# Mutating a minibinder against phosphoribosylanthranilate isomerase

The starting design is a helical minibinder of 93 residues that lays its second helix across phosphoribosylanthranilate isomerase from Candidatus Colwellbacteria. All structures and effects on binding described here are computed, and none has been tested experimentally.

Target, possibly a single domain of the protein: MNNFQLFLEIARHLNKINITPILYGSLGLSIAIRTPLTINDVDILVPDEFIKEKWPELMEEVTSLDFELKDEKEHEFIRGAETIAFASYKTLEDVSFTTNDLQKTEEENVSFYTLSPEQCLAVYQYCLKDSYRQDTKKKTDSEKIILIENYLKKNNN

Starting design: LSPELRAKLERLADSIVESRPPRSYFYTYMNALFSVQAIGEAEGDEEAGAEVIEALEEAREAIEGSDLSPEEKELAIQRAMGERFREFLEEQQ

Residues belong to the binder unless marked as the target's. On helix 2, Phe34 sits in a largely hydrophobic patch formed by target Asn2, Phe4, Leu27, Ser30, Ile31 and Pro36. Phe26, Tyr27, Met30 and Leu33 extend the packing, while Asn31 and Gln37 supply hydrogen bonds. The preceding loop reaches target Glu107. On helix 3, Glu61 forms a salt bridge with target Lys154, and Arg60 lies near the like charge of target Arg34.

Each mutant is made from, and compared with, the working design, meaning the best one so far.

## 1. Arg23Tyr + Phe34Ile + Glu57His

Introduced into the starting design, Arg23Tyr + Phe34Ile + Glu57His produces a predicted loss in binding. The mutant cannot be placed reliably on the target, so its contacts are unknown. Phe34 has much broader contacts than Arg23 or Glu57, making its replacement a reasonable suspect, but the effects cannot be separated.

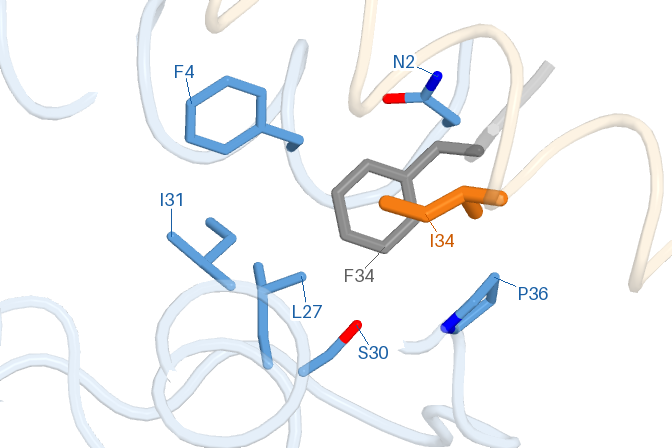
Phe34Ile, with the old side chain gray and the new one orange, among target Asn2, Phe4, Leu27, Ser30, Ile31 and Pro36 in blue. Only one of the repeated predictions is pictured each time, with dashes for its possible hydrogen bonds; the text counts only contacts that most of the models share.

## 2. Arg23Thr

Modeling Arg23Thr suggests better binding. The long loop arginine only grazes target Glu108, whereas the compact threonine rests against target Glu107. Tyr27 also trades target Leu8 for target Ile31, Thr105 and Phe112, which may outweigh Gln37 losing its hold on target Pro36. This mutant becomes the working design.

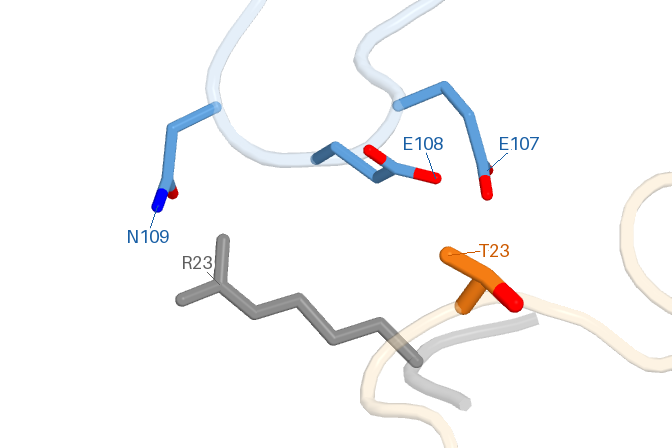
Arg23Thr beside target Glu107, Glu108 and Asn109.

## 3. Phe34Leu

The Phe34Leu mutant falls far short of the working design in predicted binding. No dependable bound arrangement emerges. Leucine is hydrophobic too, but it probably cannot span the patch from target Phe4 to target Ile39 as the broad, flat ring does.

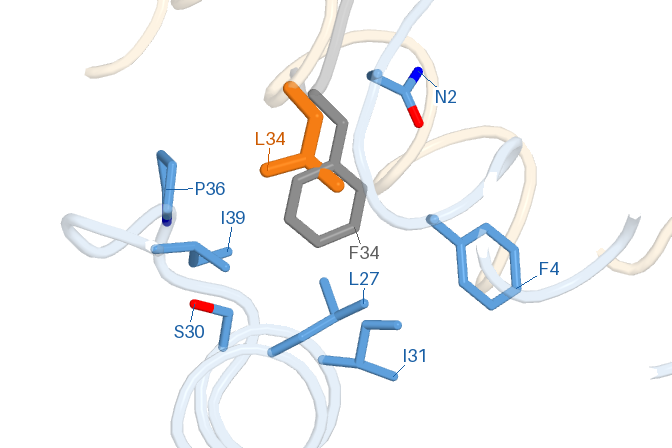
Phe34Leu among target Asn2, Phe4, Leu27, Ser30, Ile31, Pro36 and Ile39.

## 4. Thr23Gly + Phe34Leu

Adding Thr23Gly + Phe34Leu to the working design lowers predicted binding. Here the contacts can be read: Leu34 reaches only target Asn2 and Pro36, leaving the rest of the patch. Gly23, with no side chain, scarcely meets target Glu107. Both positions lose packing, and the leucine's short reach supports the interpretation of mutant 3.

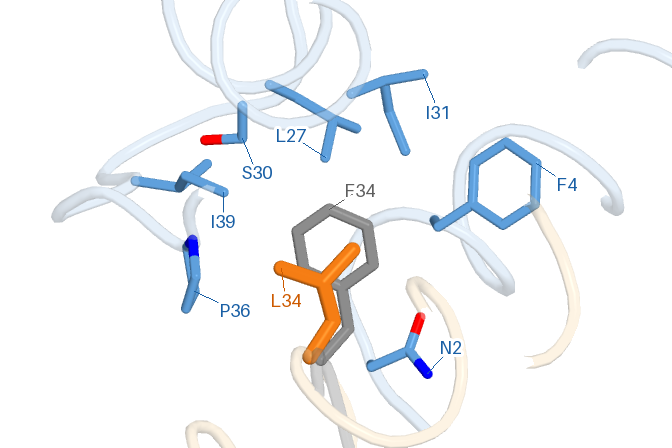
Phe34Leu with target Asn2, Phe4, Leu27, Ser30, Ile31, Pro36 and Ile39.

## 5. Pro22Lys + Ser24Asp + Phe26Leu

The calculation for Pro22Lys + Ser24Asp + Phe26Leu points to better binding. Lys22 brushes target Glu108, Asp24 gives up a faint contact with target Glu107, and Leu26 keeps target Arg34 while releasing target Ile31. The close approach of like charges between Arg60 and target Arg34 also disappears. Improved electrostatics may contribute, though no single mutation can be credited. All three are carried forward.

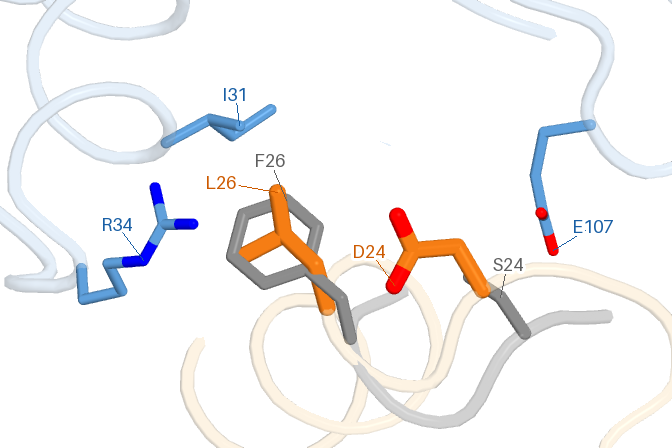
Phe26Leu and Ser24Asp near target Ile31, Arg34 and Glu107.

## 6. Pro21Ser

The Pro21Ser mutant is predicted to underperform the working design by a wide margin. Pro21 makes no lasting contact with the target, and serine adds only a glancing one with target Glu107. However, Tyr27 slips back to target Leu8, leaving target Ile31, Thr105 and Phe112. Proline restricts the backbone, so it may hold the loop in a shape that positions Tyr27.

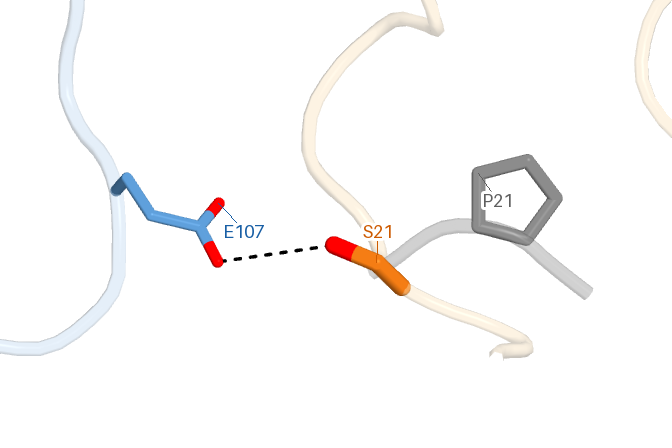
Pro21Ser near target Glu107.

## 7. Leu26Met + Tyr27Phe

In the working design, Leu26Met + Tyr27Phe brings a loss in computed binding. Met26 adds contact with target Ile31, and Phe27 keeps the tyrosine's packing partners. Elsewhere, Asn31 loses its hydrogen bond to target Gln5, and the charge of Arg60 again approaches target Arg34. These indirect shifts or the missing hydroxyl could be responsible.

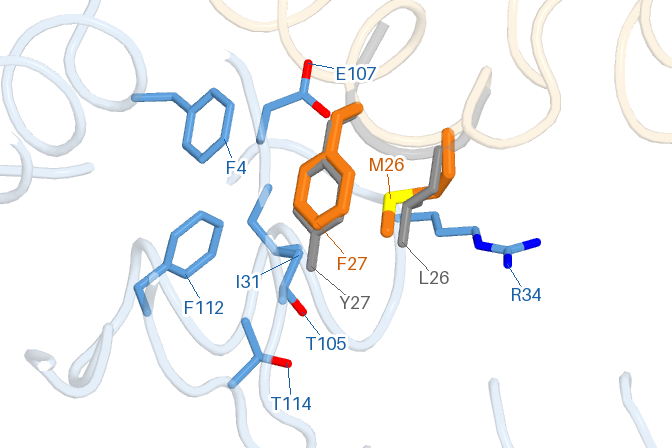
Tyr27Phe and Leu26Met among target Phe4, Ile31, Arg34, Thr105, Glu107 and Phe112.

## 8. Leu33Ala + Arg60Tyr

Modeling Leu33Ala + Arg60Tyr suggests stronger binding. The smaller Ala33 still meets target Pro36, and Tyr60 touches target Arg34 lightly, without a competing positive charge. Tyr29 now lies against that arginine and hydrogen-bonds to its backbone, while Lys22 forms a salt bridge with target Glu108. Less bulk, less repulsion or both may let the binder settle. Both mutations join the working design.

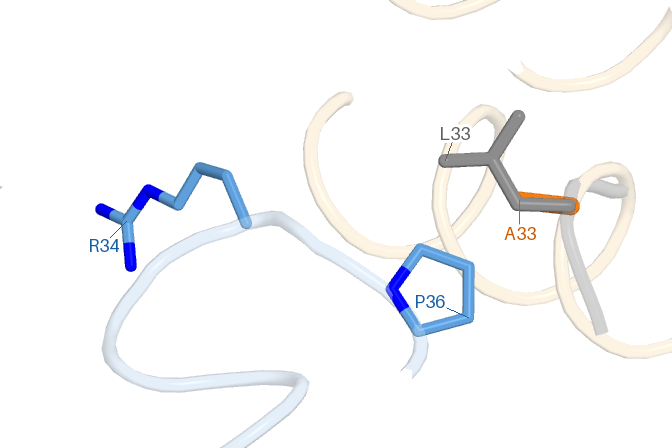
Leu33Ala beside target Arg34 and Pro36.

## 9. Tyr29Phe + Asn31Phe

The Tyr29Phe + Asn31Phe mutant trails far behind the working design in predicted binding. Lacking a hydroxyl, Phe29 loses the hydrogen bond to the backbone of target Arg34. Phe31 leans on target Gln5 but forfeits the asparagine's bonds to target Asn2. Phe34 also loses target Ile31. Added hydrophobic surface seems a poor substitute for these polar contacts.

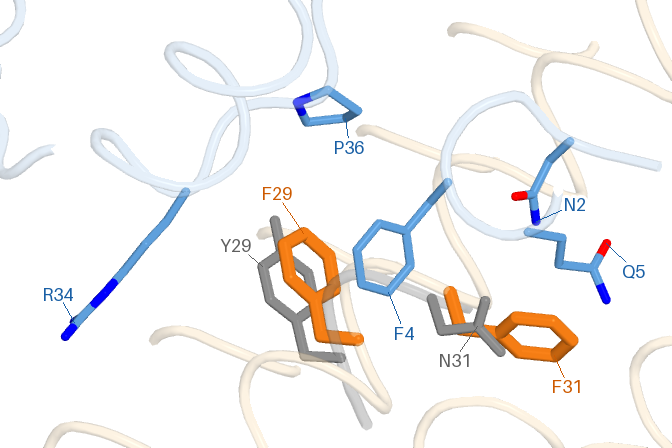
Asn31Phe and Tyr29Phe with target Asn2, Phe4, Gln5, Arg34 and Pro36.

## 10. Leu26Trp + Tyr60Trp + Glu61Tyr

Introducing Leu26Trp + Tyr60Trp + Glu61Tyr produces a large loss in predicted binding. Trp26 gains target Ile31, but neither Trp60 nor Tyr61 finds a stable partner. The salt bridges from Glu61 to target Lys154 and from Lys22 to target Glu108 both vanish, plausibly costing more than the larger rings return.

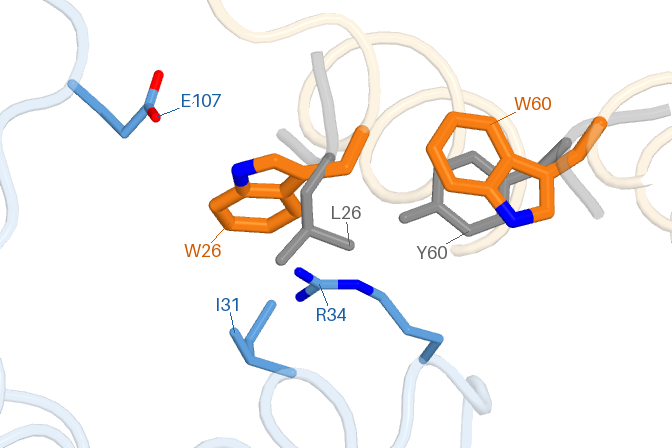
Leu26Trp and Tyr60Trp near target Ile31, Arg34 and Glu107.

## 11. Phe85Met

The calculation for Phe85Met indicates much better binding. This position lies on helix 4, where neither side chain makes persistent contact with the target, so the contacts do not explain the gain. Flexible methionine might alter the binder's own packing, but that is conjecture. The mutation is carried forward.

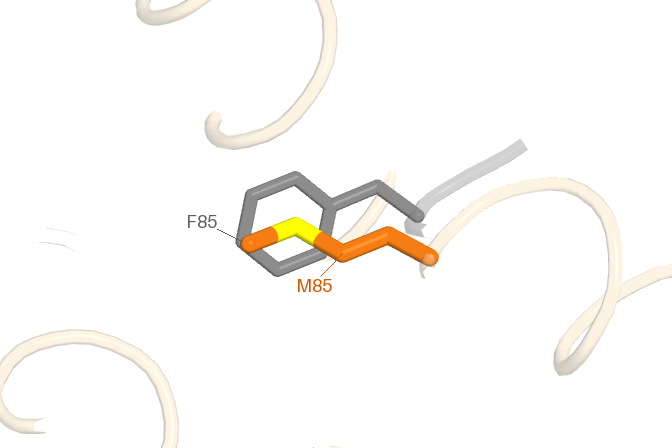
Phe85Met, with no target residue close enough to draw.

## 12. Thr23Gln

The Thr23Gln mutant roughly parallels the working design in predicted binding. Threonine by now both touches and hydrogen-bonds to target Glu107. Glutamine drops the bond but extends its packing to target Glu106, apparently an even exchange. The working design keeps Thr23.

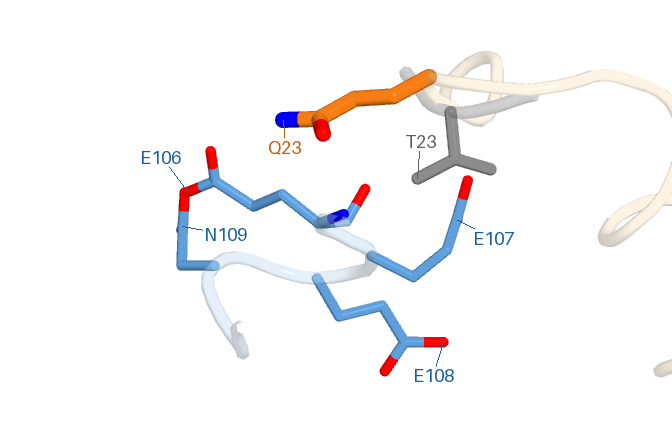
Thr23Gln beside target Glu106, Glu107, Glu108 and Asn109.

## 13. Phe34Trp + Gln37Arg + Glu61Lys

Placed in the working design, Phe34Trp + Gln37Arg + Glu61Lys reduces computed binding. Trp34 covers much of the hydrophobic patch and hydrogen-bonds to target Ser30, but loses target Asn2 and Ile39. Arg37 bonds to the backbone of target Pro36 in place of target Leu37. Lys61 reverses a charge and breaks the salt bridge with target Lys154. The new contacts seem not to cover the losses, though tryptophan's own effect remains unknown.

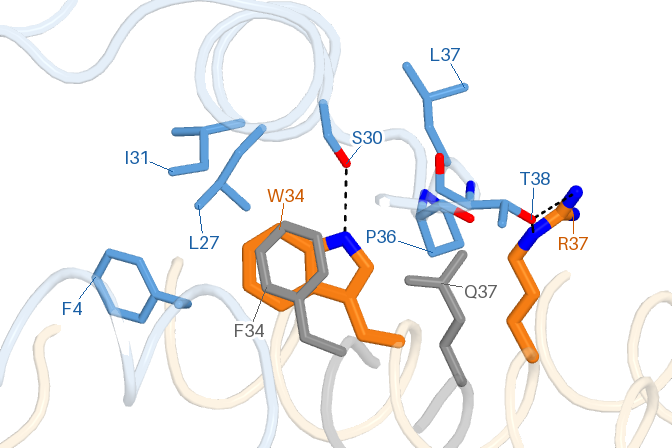
Phe34Trp and Gln37Arg among target Phe4, Leu27, Ser30, Ile31, Pro36, Leu37 and Thr38.

## 14. Met30His + Ile53Thr + Glu57Ser

Modeling Met30His + Ile53Thr + Glu57Ser suggests much poorer binding. The complex is too uncertain to show new contacts. In the working design, Met30 lies against target Ile31, Arg34 and Pro36, Ile53 also meets that proline, and Glu57 hydrogen-bonds to target Thr35. More polar side chains at 30 and 53 may spoil the packing, and serine may be too short to keep the bond.

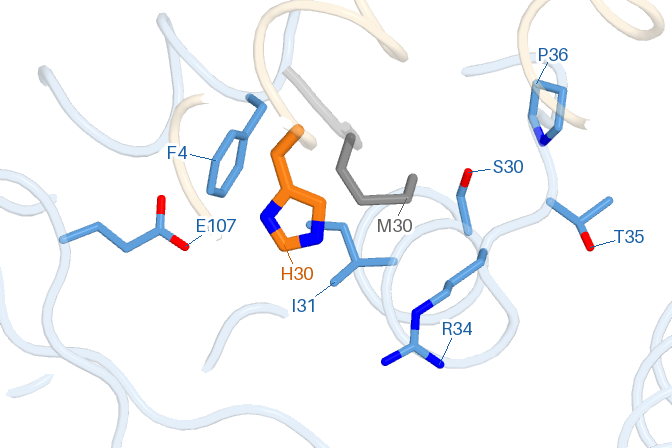
Met30His near target Ser30, Ile31, Arg34, Thr35 and Pro36.

## 15. Thr23Gln + Asn31Ser + Tyr60Glu

The Thr23Gln + Asn31Ser + Tyr60Glu mutant is expected to bind far less well than the working design. Gln23 hydrogen-bonds to target Glu108 in place of target Glu107, and Glu60 gains a salt bridge with target Arg34. However, Tyr29 loses its hold on that arginine, and Phe34 loses target Ile31. The shorter Ser31 keeps target Asn2 but misses target Gln5. Together these losses appear to outweigh the new charge pair.

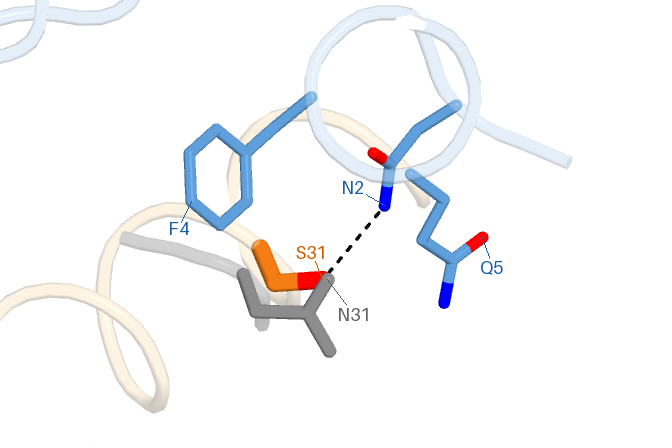
Asn31Ser beside target Asn2, Phe4 and Gln5.

## 16. Asn31Ser + Tyr60Glu

Introduced with Thr23 left in place, Asn31Ser + Tyr60Glu produces a large predicted loss in binding. The drop in mutant 15 therefore does not require Thr23Gln. Glu60 again pairs with target Arg34, while Ser31 misses target Gln5, Tyr29 loses its packing against target Arg34, and Phe34 loses target Ile31. Either mutation, or both, could be responsible, and neither is kept.

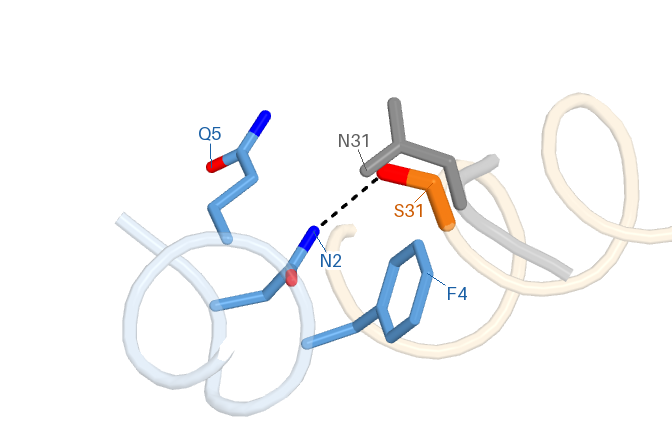
Asn31Ser with target Asn2, Phe4 and Gln5.

## The final design and what the target favors

The best design overall is mutant 11, which carries Pro22Lys + Arg23Thr + Ser24Asp + Phe26Leu + Leu33Ala + Arg60Tyr + Phe85Met. Its complex is modeled with confidence, and its predicted binding is far better than that of the starting design.

Final design: LSPELRAKLERLADSIVESRPKTDYLYTYMNAAFSVQAIGEAEGDEEAGAEVIEALEEAYEAIEGSDLSPEEKELAIQRAMGERMREFLEEQQ

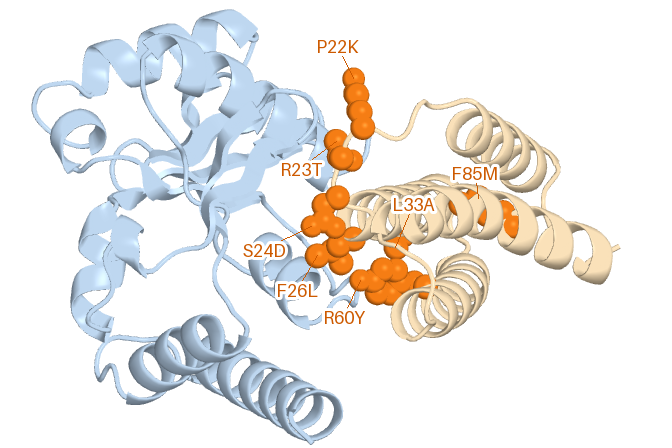
The final complex, with the target pale blue, the binder pale orange and the side chains that differ from the start as orange spheres.

The predictions favor an interface carried by helix 2. At its center is Phe34, whose ring covers the patch around target Phe4, Leu27, Ile31 and Pro36, supported by aromatic Tyr27 and hydrophobic Met30. Around that center they favor specific polar partners: Asn31 for target Asn2 and Gln5, Tyr29 for the backbone of target Arg34, and Glu61 for target Lys154. The evidence for these supporting and polar positions comes from combined mutations, as does the preference for a small Ala33 with a neutral Tyr60.

Single mutations support a rigid proline at 21, a neutral polar threonine or glutamine at 23 beside target Glu107, and methionine at 85, away from the interface. The predictions argue against shrinking Phe34 to an aliphatic side chain and, more tentatively, against making the packing around target Pro36 polar or giving up established hydrogen bonds and charge pairs for a larger ring or a new salt bridge.